# Mutating a minibinder against an AP complex sigma subunit

The target is the AP complex subunit sigma from Atherinomorphae, possibly just one domain of it.

Target sequence: MIKFVLMVNQQGQTRLSRYYESVELSRRAALEADAVRCCLSRKKDQCSFVEFKDFKLVYRQYAALIIVVGVSDGENELSIYELIHNFYSGSFR

Starting design: NELSKEEMLELVEELHDGVVDYYEDLWENGDFDDEEEIEEYKEAVERADRFLAKVKKMKEEEN

Predicted complex (target, then binder):
């Protein structure tokens, strides 16, 4: 299940946030801050999947934006990763 | 194991909306740093438009 989508610029500013399920306001601030910290500190050889409390984050860079998708356990994060990749590249396999 | 076509369309629609909303917000607020950044967002919107259209077409052809 997809919980939210965030778009963060490379300076660490959240430019857009969309929540599909109810997420408490206090958790939103932590999610956005942690997503920023994770994306800005990650090296290219690190996995694009991050566990965050009871969520997993799937993220990829999309032009000058970093797209972060929060998913629950039981969702196929690999399929979501592939979809974001295809969305970014404009190809679909 | 795979996303359903309906789940796929919903995610692609939300990604598309997010990219478009971000570009429109930058345009309205005048927050562009340079033209290269603007061009990257324009290309991203065009790519998102094409991908959304492709996914919708695939869903309609599934029957």
């Amino acid at each position: 299940m997809i919980k939210f989508v965030l778009m963060v610029n490379q300076q660490g500013q959240t430019r857009l946030s969309r929540y599909y399920e109810s997420v408490e306001l206090s958790r939103r601030a932590a999610l956005e801050a942690d997503a920023v910290r994770c994306c800005l500190s990650r090296k290219k050889d690190q996995c694009s999947f991050v566990e965050f409390k009871d969520f997993k984050l799937v993220y990829r860079q999309y032009a000058a934006l970093i797209i972060v998708v929060g998913v629950s356990d039981g969702e196929n994060e690999l399929s979501i990763y592939e979809l974001i990749h295809n969305f970014y590249s404009g190809s679909f396999r | 194991n795979e996303l359903s076509k309906e789940e796929m369309l919903e995610l692609v629609e939300e990604l598309h909306d997010g990219v478009v909303d971000y570009y429109e917000d930058l345009w309205e607020n005048g927050d562009f740093d340079d033209e290269e950044e603007i061009e990257e967002y324009k290309e991203a919107v065009e790519r998102a438009d094409r991908f959304l259209a492709k996914v919708k077409k695939m869903k309609e052809e599934e029957n």

The starting design is a 63-residue minibinder with two helices, and it has no well-defined position on the target. Every structure and effect on binding here is a plausible computed estimate, not a measurement. Each mutant is built on the running best and compared with it.

## 1. Glu2→Arg, Leu11→Met, Glu14→Asp

Binder Glu2 precedes the first helix, which holds Leu11 and Glu14; none has reliable contacts. Per the model, binding moves neither up nor down appreciably, so the starting design stays. Met11 lies against target Ile2, Val5 and Leu83, Asp14 forms a salt bridge with target Arg18 and a hydrogen bond to Tyr20, and Arg2 grazes target Glu75. These contacts do not explain the flat result.

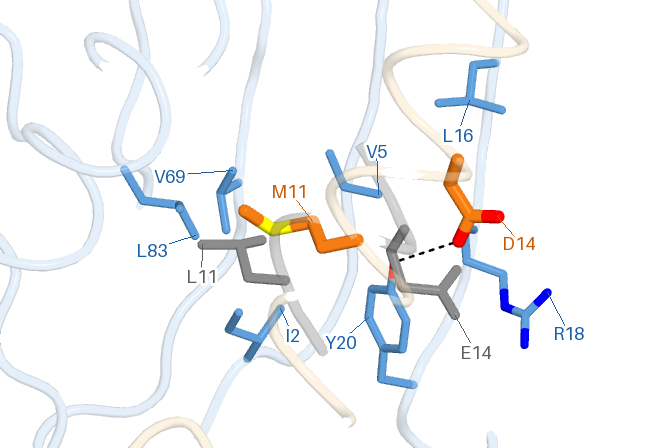
Leu11→Met and Glu14→Asp near target Ile2, Val5, Arg18, Tyr20 and Leu83, with old side chains gray, new ones orange and target residues blue. Dashes in these pictures mark polar contacts in a single prediction; the text follows the consensus of the predictions, so the two can differ.

## 2. Glu40→Arg

Glu40, in the binder's second helix, has no known partner yet. Bearing this charge reversal, the binder is predicted to bind less strongly. It still finds no settled pose, so contacts offer no explanation.

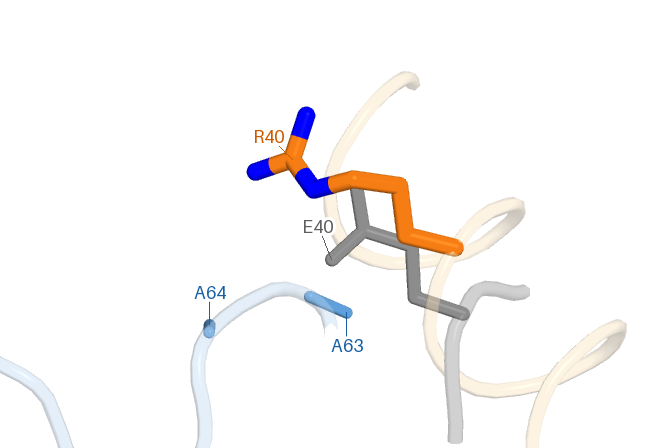
Glu40→Arg near target Ala63 and Ala64.

## 3. Glu7→Arg

Glu7 sits early in the binder's first helix, also without a defined partner. Benchmarked against the running best, the mutant ranks about equally for predicted binding and is not kept. Its placement remains uncertain.

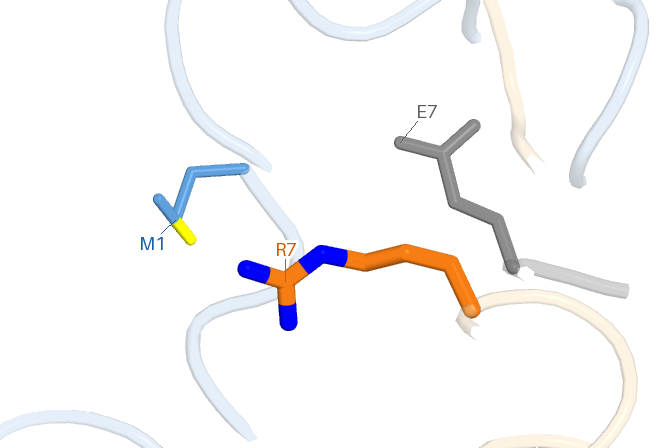
Glu7→Arg near target Met1.

## 4. Met8→Gln, Leu11→Ile, Tyr22→Glu

All three lie in the binder's first helix, with no dependable contacts. When the mutations are modeled, the complex is stabilized, and this mutant becomes the running best. Gln8 rests on target Leu83, Ile11 on Ile2 and Leu83, and Glu22 forms a salt bridge with target Arg15. Hydrophobic packing at one end and charge pairing at the other may locate the helix, but no single mutation can take the credit.

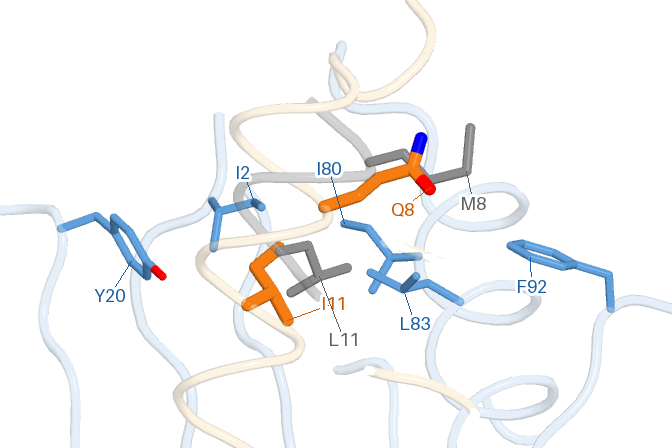
Leu11→Ile and Met8→Gln near target Ile2, Tyr20, Leu83 and Phe92.

## 5. Lys54→Gly

Lys54, in the binder's second helix, hydrogen-bonds to the backbone of target Gly90 and leans on Phe92. Scored against the target, the mutant shows a predicted loss in affinity. The pose becomes uncertain, perhaps because glycine both removes those contacts and loosens the helix.

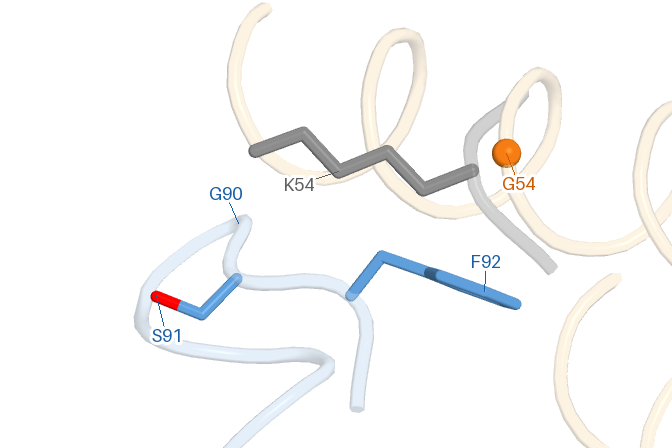
Lys54→Gly near target Gly90, Ser91 and Phe92.

## 6. His16→Val

His16, midway along the binder's first helix, just brushes target Phe87. Predicted affinity after the mutation stands far below that of the running best. No clear pose survives. So light a contact hardly explains this, though valine lacks histidine's hydrogen-bonding groups and suits helices poorly.

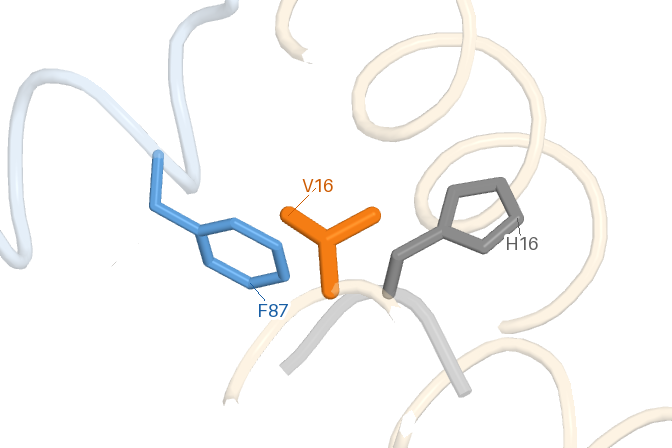
His16→Val near target Phe87.

## 7. Glu7→Arg

In the now docked binder, Glu7 makes no persistent target contact. Per the model, binding moves upward, and Arg7 is carried forward. Arg7 only grazes target Tyr20, but the binder shifts: its Ile11 and Glu14 engage Tyr20 and its Leu9 reaches target Phe92, while other contacts lapse. The same mutation made little difference earlier, so its benefit probably depends on having a pose to adjust.

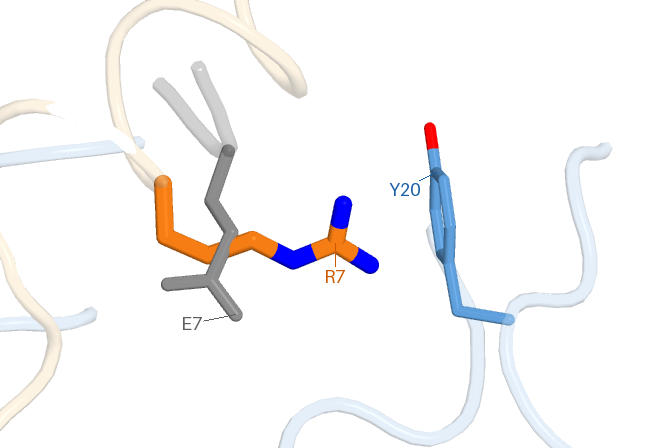
Glu7→Arg near target Tyr20.

## 8. Leu15→Phe

Leu15, in the binder's first helix, nestles against target Val5, Arg18 and Phe87. Bearing phenylalanine, the binder is expected to bind less strongly. The ring reaches target Ile67, Val69 and Ile84, but the binder moves and loses its Leu9 contact with target Phe92 and its Ile11 contact with target Tyr20. The extra bulk seems to cost packing elsewhere.

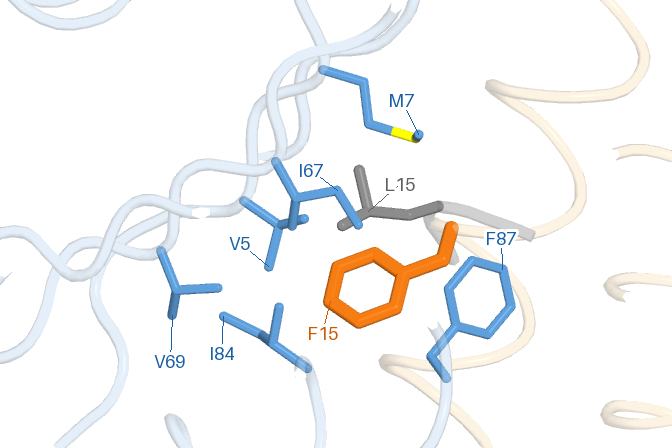
Leu15→Phe near target Val5, Ile67, Val69, Ile84 and Phe87, with the old binder overlaid on the new pose.

## 9. Ile11→Thr

Binder Ile11 sits against target Tyr20 and Leu83. Benchmarked against the running best, the mutant ranks far lower for predicted binding. It no longer docks reliably. Threonine keeps the branching but is smaller and polar, which suggests that this patch needs a substantial hydrophobic side chain.

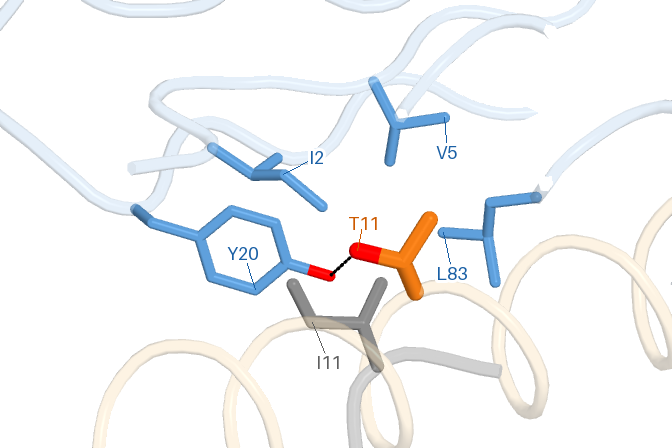
Ile11→Thr near target Ile2, Val5, Tyr20 and Leu83.

## 10. Phe32→Met

Phe32, in the loop between the binder's helices, lies against target Arg15. When methionine is modeled there, the complex is destabilized. Met32 keeps no lasting contact, and the pose changes. An aromatic face probably suits arginine better than a flexible chain does.

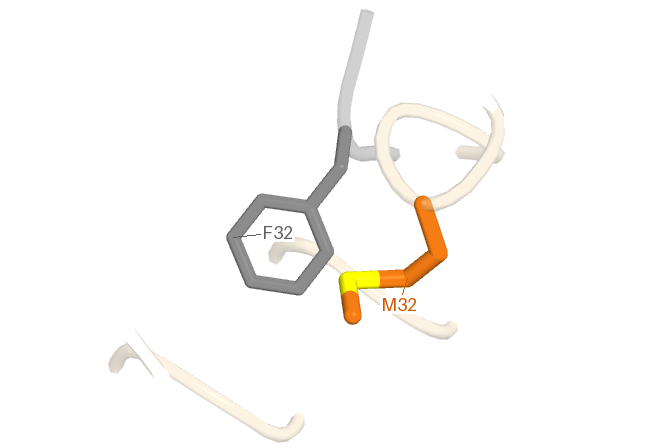
Phe32→Met, with the old binder overlaid on the new pose and no target residue close enough to draw.

## 11. Leu15→Tyr

Binder Leu15 again starts against target Val5, Arg18 and Phe87. Scored against the target, this mutant shows a large predicted loss in affinity. Tyr15 adds target Met7, Leu16 and Ile67, while binder Val19, Glu36 and Glu37 each lose a contact. Both aromatics may be too bulky, with tyrosine also pushing a hydroxyl into hydrophobic surroundings.

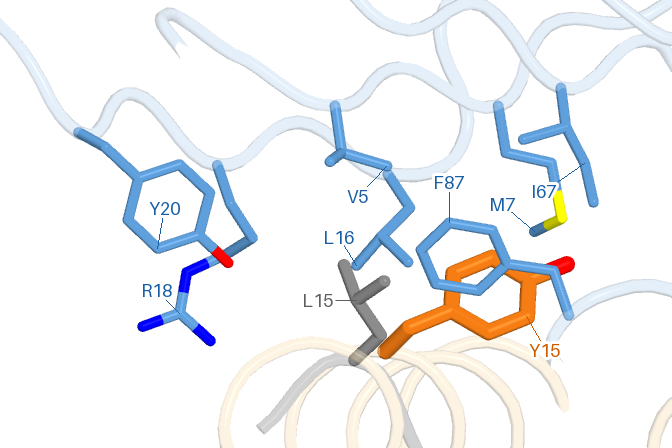
Leu15→Tyr near target Val5, Met7, Leu16, Ile67 and Phe87.

## 12. Asn1→Ser

Asn1, at the binder's tip, skims target Gly74 and Glu75. Predicted affinity stands above that of the running best, so Ser1 is adopted. Serine skims the same pair, and binder Glu40 loses its packing against target Ala64. The contacts do not account for the gain.

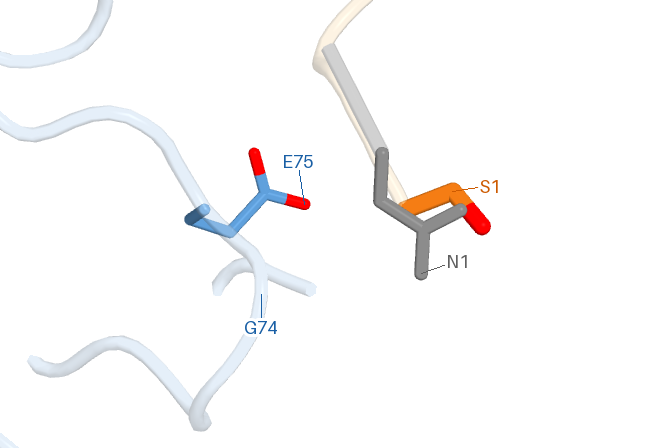
Asn1→Ser near target Gly74 and Glu75.

## 13. Glu37→Leu

Glu37, in the binder's second helix, hydrogen-bonds to target Asn9, forms a salt bridge with Arg15 and touches Ala64 and Leu65. Per the model, binding moves sharply downward. Leu37 retains only target Ala64, and the binder repositions. Leucine can make neither polar interaction, which likely removes an anchor.

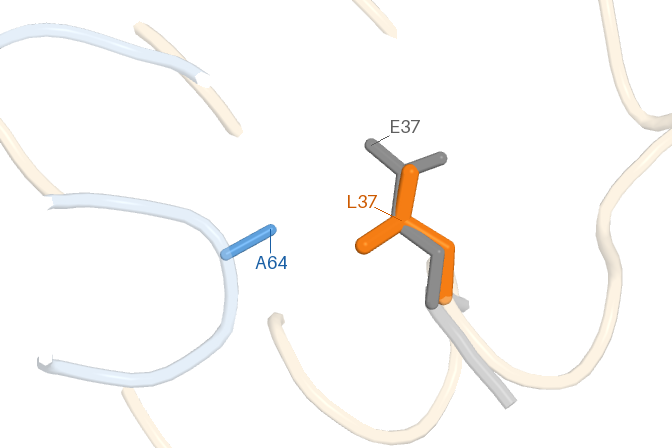
Glu37→Leu near target Ala64, with the old binder overlaid on the new pose.

## 14. Glu40→Lys

Binder Glu40 now hydrogen-bonds to target Tyr88 and the backbone of Ala63, Ala64 and Leu65. Bearing lysine, the binder is predicted to bind less strongly. Lys40 finds no regular partner, and the pose slips. The target's backbone amides presumably need an acceptor, which neither lysine nor the earlier arginine supplies.

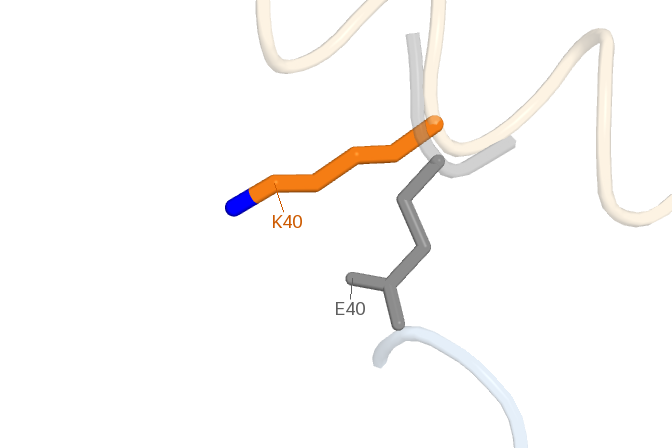
Glu40→Lys, with the old binder overlaid on the new pose and no target residue close enough to draw.

## 15. Phe51→Tyr

Phe51, in the binder's second helix, rests on target Phe92. Benchmarked against the running best, the mutant ranks lower for predicted binding. Tyr51 instead meets target Leu83, Asn86, Phe87, Gly90 and Ser91, and the binder's first helix loses some packing. Accommodating the hydroxyl may force this rearrangement.

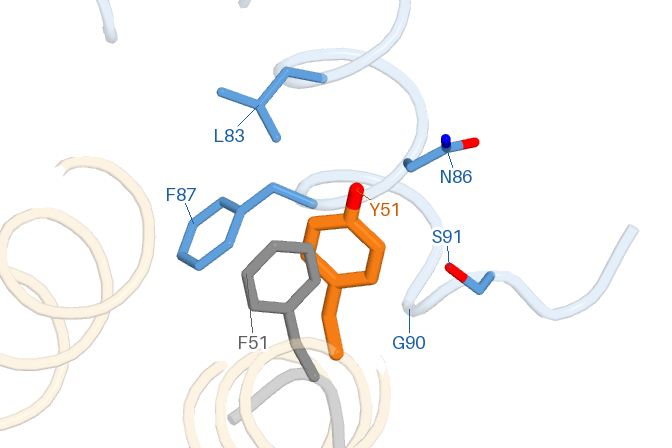
Phe51→Tyr near target Leu83, Asn86, Phe87, Gly90 and Ser91, with the old binder overlaid on the new pose.

## 16. Val19→Leu

Val19, in the binder's first helix, touches only target Phe87. When leucine is modeled there, the complex is stabilized, giving a new running best. Leu19 keeps that contact and reaches target Met7 and Leu16, while binder Glu22 pairs with target Arg18. The longer side chain probably fills spare hydrophobic space, and leucine also favors helices.

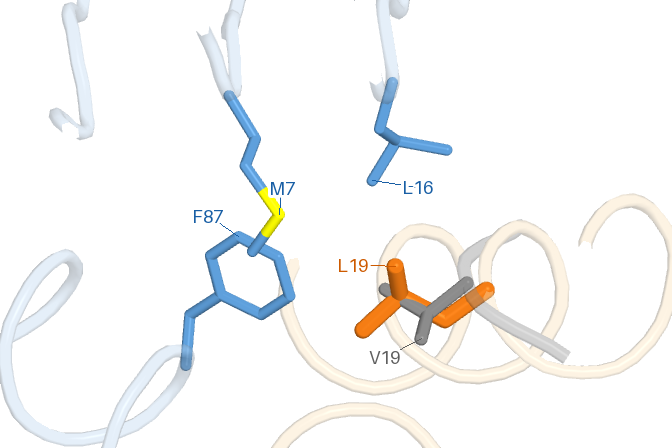
Val19→Leu near target Met7, Leu16 and Phe87.

## 17. Leu3→Gln, Leu15→Ile, Glu37→Asp

Binder Leu3, ahead of the first helix, covers target Ile2, Ser79 and Leu83. Binder Leu15 meets target Val5, Leu16, Arg18 and Phe87, and binder Glu37 holds target Asn9 and Arg15. Scored against the target, the mutant shows a large predicted loss in affinity. The pose shifts, Gln3 and Asp37 disengage, and Ile15 lies against target Met7, Ile67 and Phe87. Added polarity, altered branching and a shorter acid could each contribute.

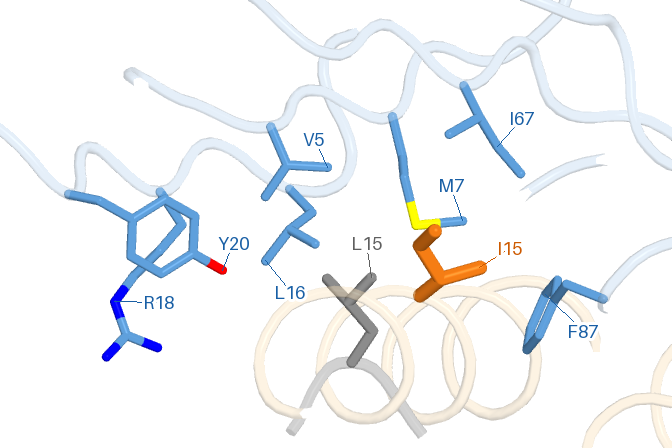
Leu15→Ile near target Val5, Met7, Leu16, Arg18, Ile67 and Phe87.

## 18. Gly18→Ala, Arg47→Asn, Lys54→Gly

Gly18, in the binder's first helix, grazes target Leu16 and Arg18. In the second, Arg47 hydrogen-bonds to the backbone of target Tyr88, and Lys54 brushes target Gly90. Predicted affinity stands far below that of the running best. Ala18 presses on target Leu16, which binder Leu19 loses, and binder Glu22 loses its salt bridge. Asn47 keeps the backbone bond, and Gly54 grazes target Phe92. Crowding by alanine is possible, but Lys54→Gly was already unfavorable alone, so the cause is unresolved.

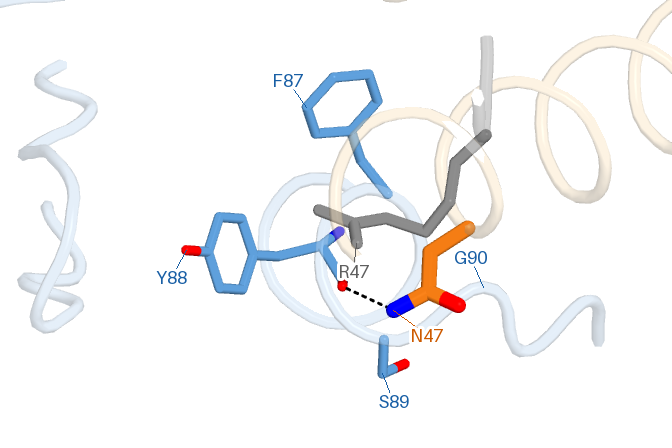
Arg47→Asn near target Phe87, Tyr88, Ser89 and Gly90.

## 19. Asp31→Glu

Asp31, in the binder's connecting loop, makes a backbone hydrogen bond with target Arg15. Per the model, binding moves steeply downward. Glu31 loses touch with the target, and the binder shifts, breaking distant contacts at its Lys5 and Gln8. Since the charge is unchanged, aspartate's shorter side chain may help shape the loop.

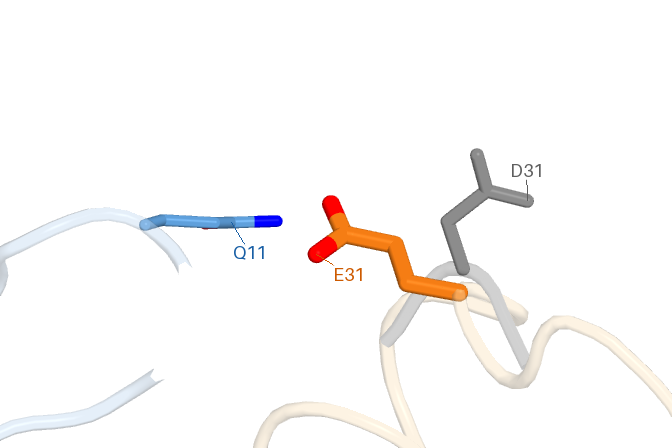
Asp31→Glu near target Gln11, with the old binder overlaid on the new pose.

## What this target wants from a binder

The best design overall is mutant 16, carrying Asn1→Ser, Glu7→Arg, Met8→Gln, Leu11→Ile, Val19→Leu and Tyr22→Glu. Its predicted binding is far better than the starting design's, and its modeled interface is well defined.

Final design: SELSKERQLEIVEELHDGLVDEYEDLWENGDFDDEEEIEEYKEAVERADRFLAKVKKMKEEEN

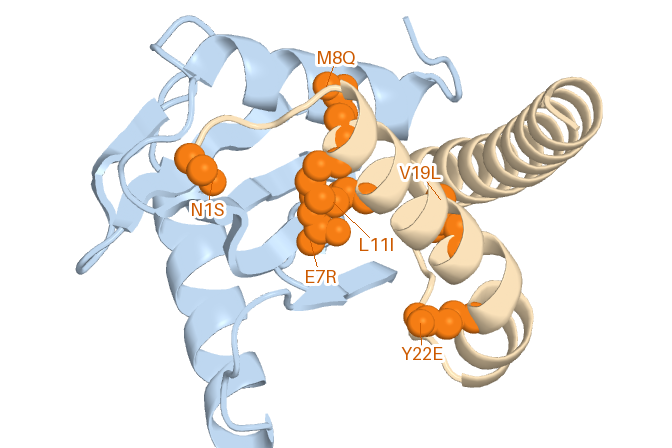
The final complex, with the target pale blue, the binder pale orange and side chains that differ from the start as orange spheres.

The predictions favor an aliphatic stripe of binder Ile11, Leu15 and Leu19 across target Val5, Met7, Leu16, Tyr20, Leu83 and Phe87. Beside it, they favor keeping binder His16, which hydrogen-bonds to the backbone of target Phe87 in the final model.

They also favor glutamates as polar anchors: binder Glu37 for target Asn9 and Arg15, and binder Glu40 for target Tyr88 and the backbone from Ala63 to Leu65. Binder Glu22 pairs with target Arg18, though it was never tested alone. Binder Asp31 and Phe32 are best retained against target Arg15, as is binder Phe51 against target Phe92.

On the binder, the predictions discourage aromatics at 15, a small polar residue at 11, valine at 16, a longer acid at 31, a hydrophobe at 37, positive charge at 40, a hydroxyl on the ring at 51 and glycine at 54. A side chain that touches more of the target can still lower predicted affinity if it displaces the rest of the binder.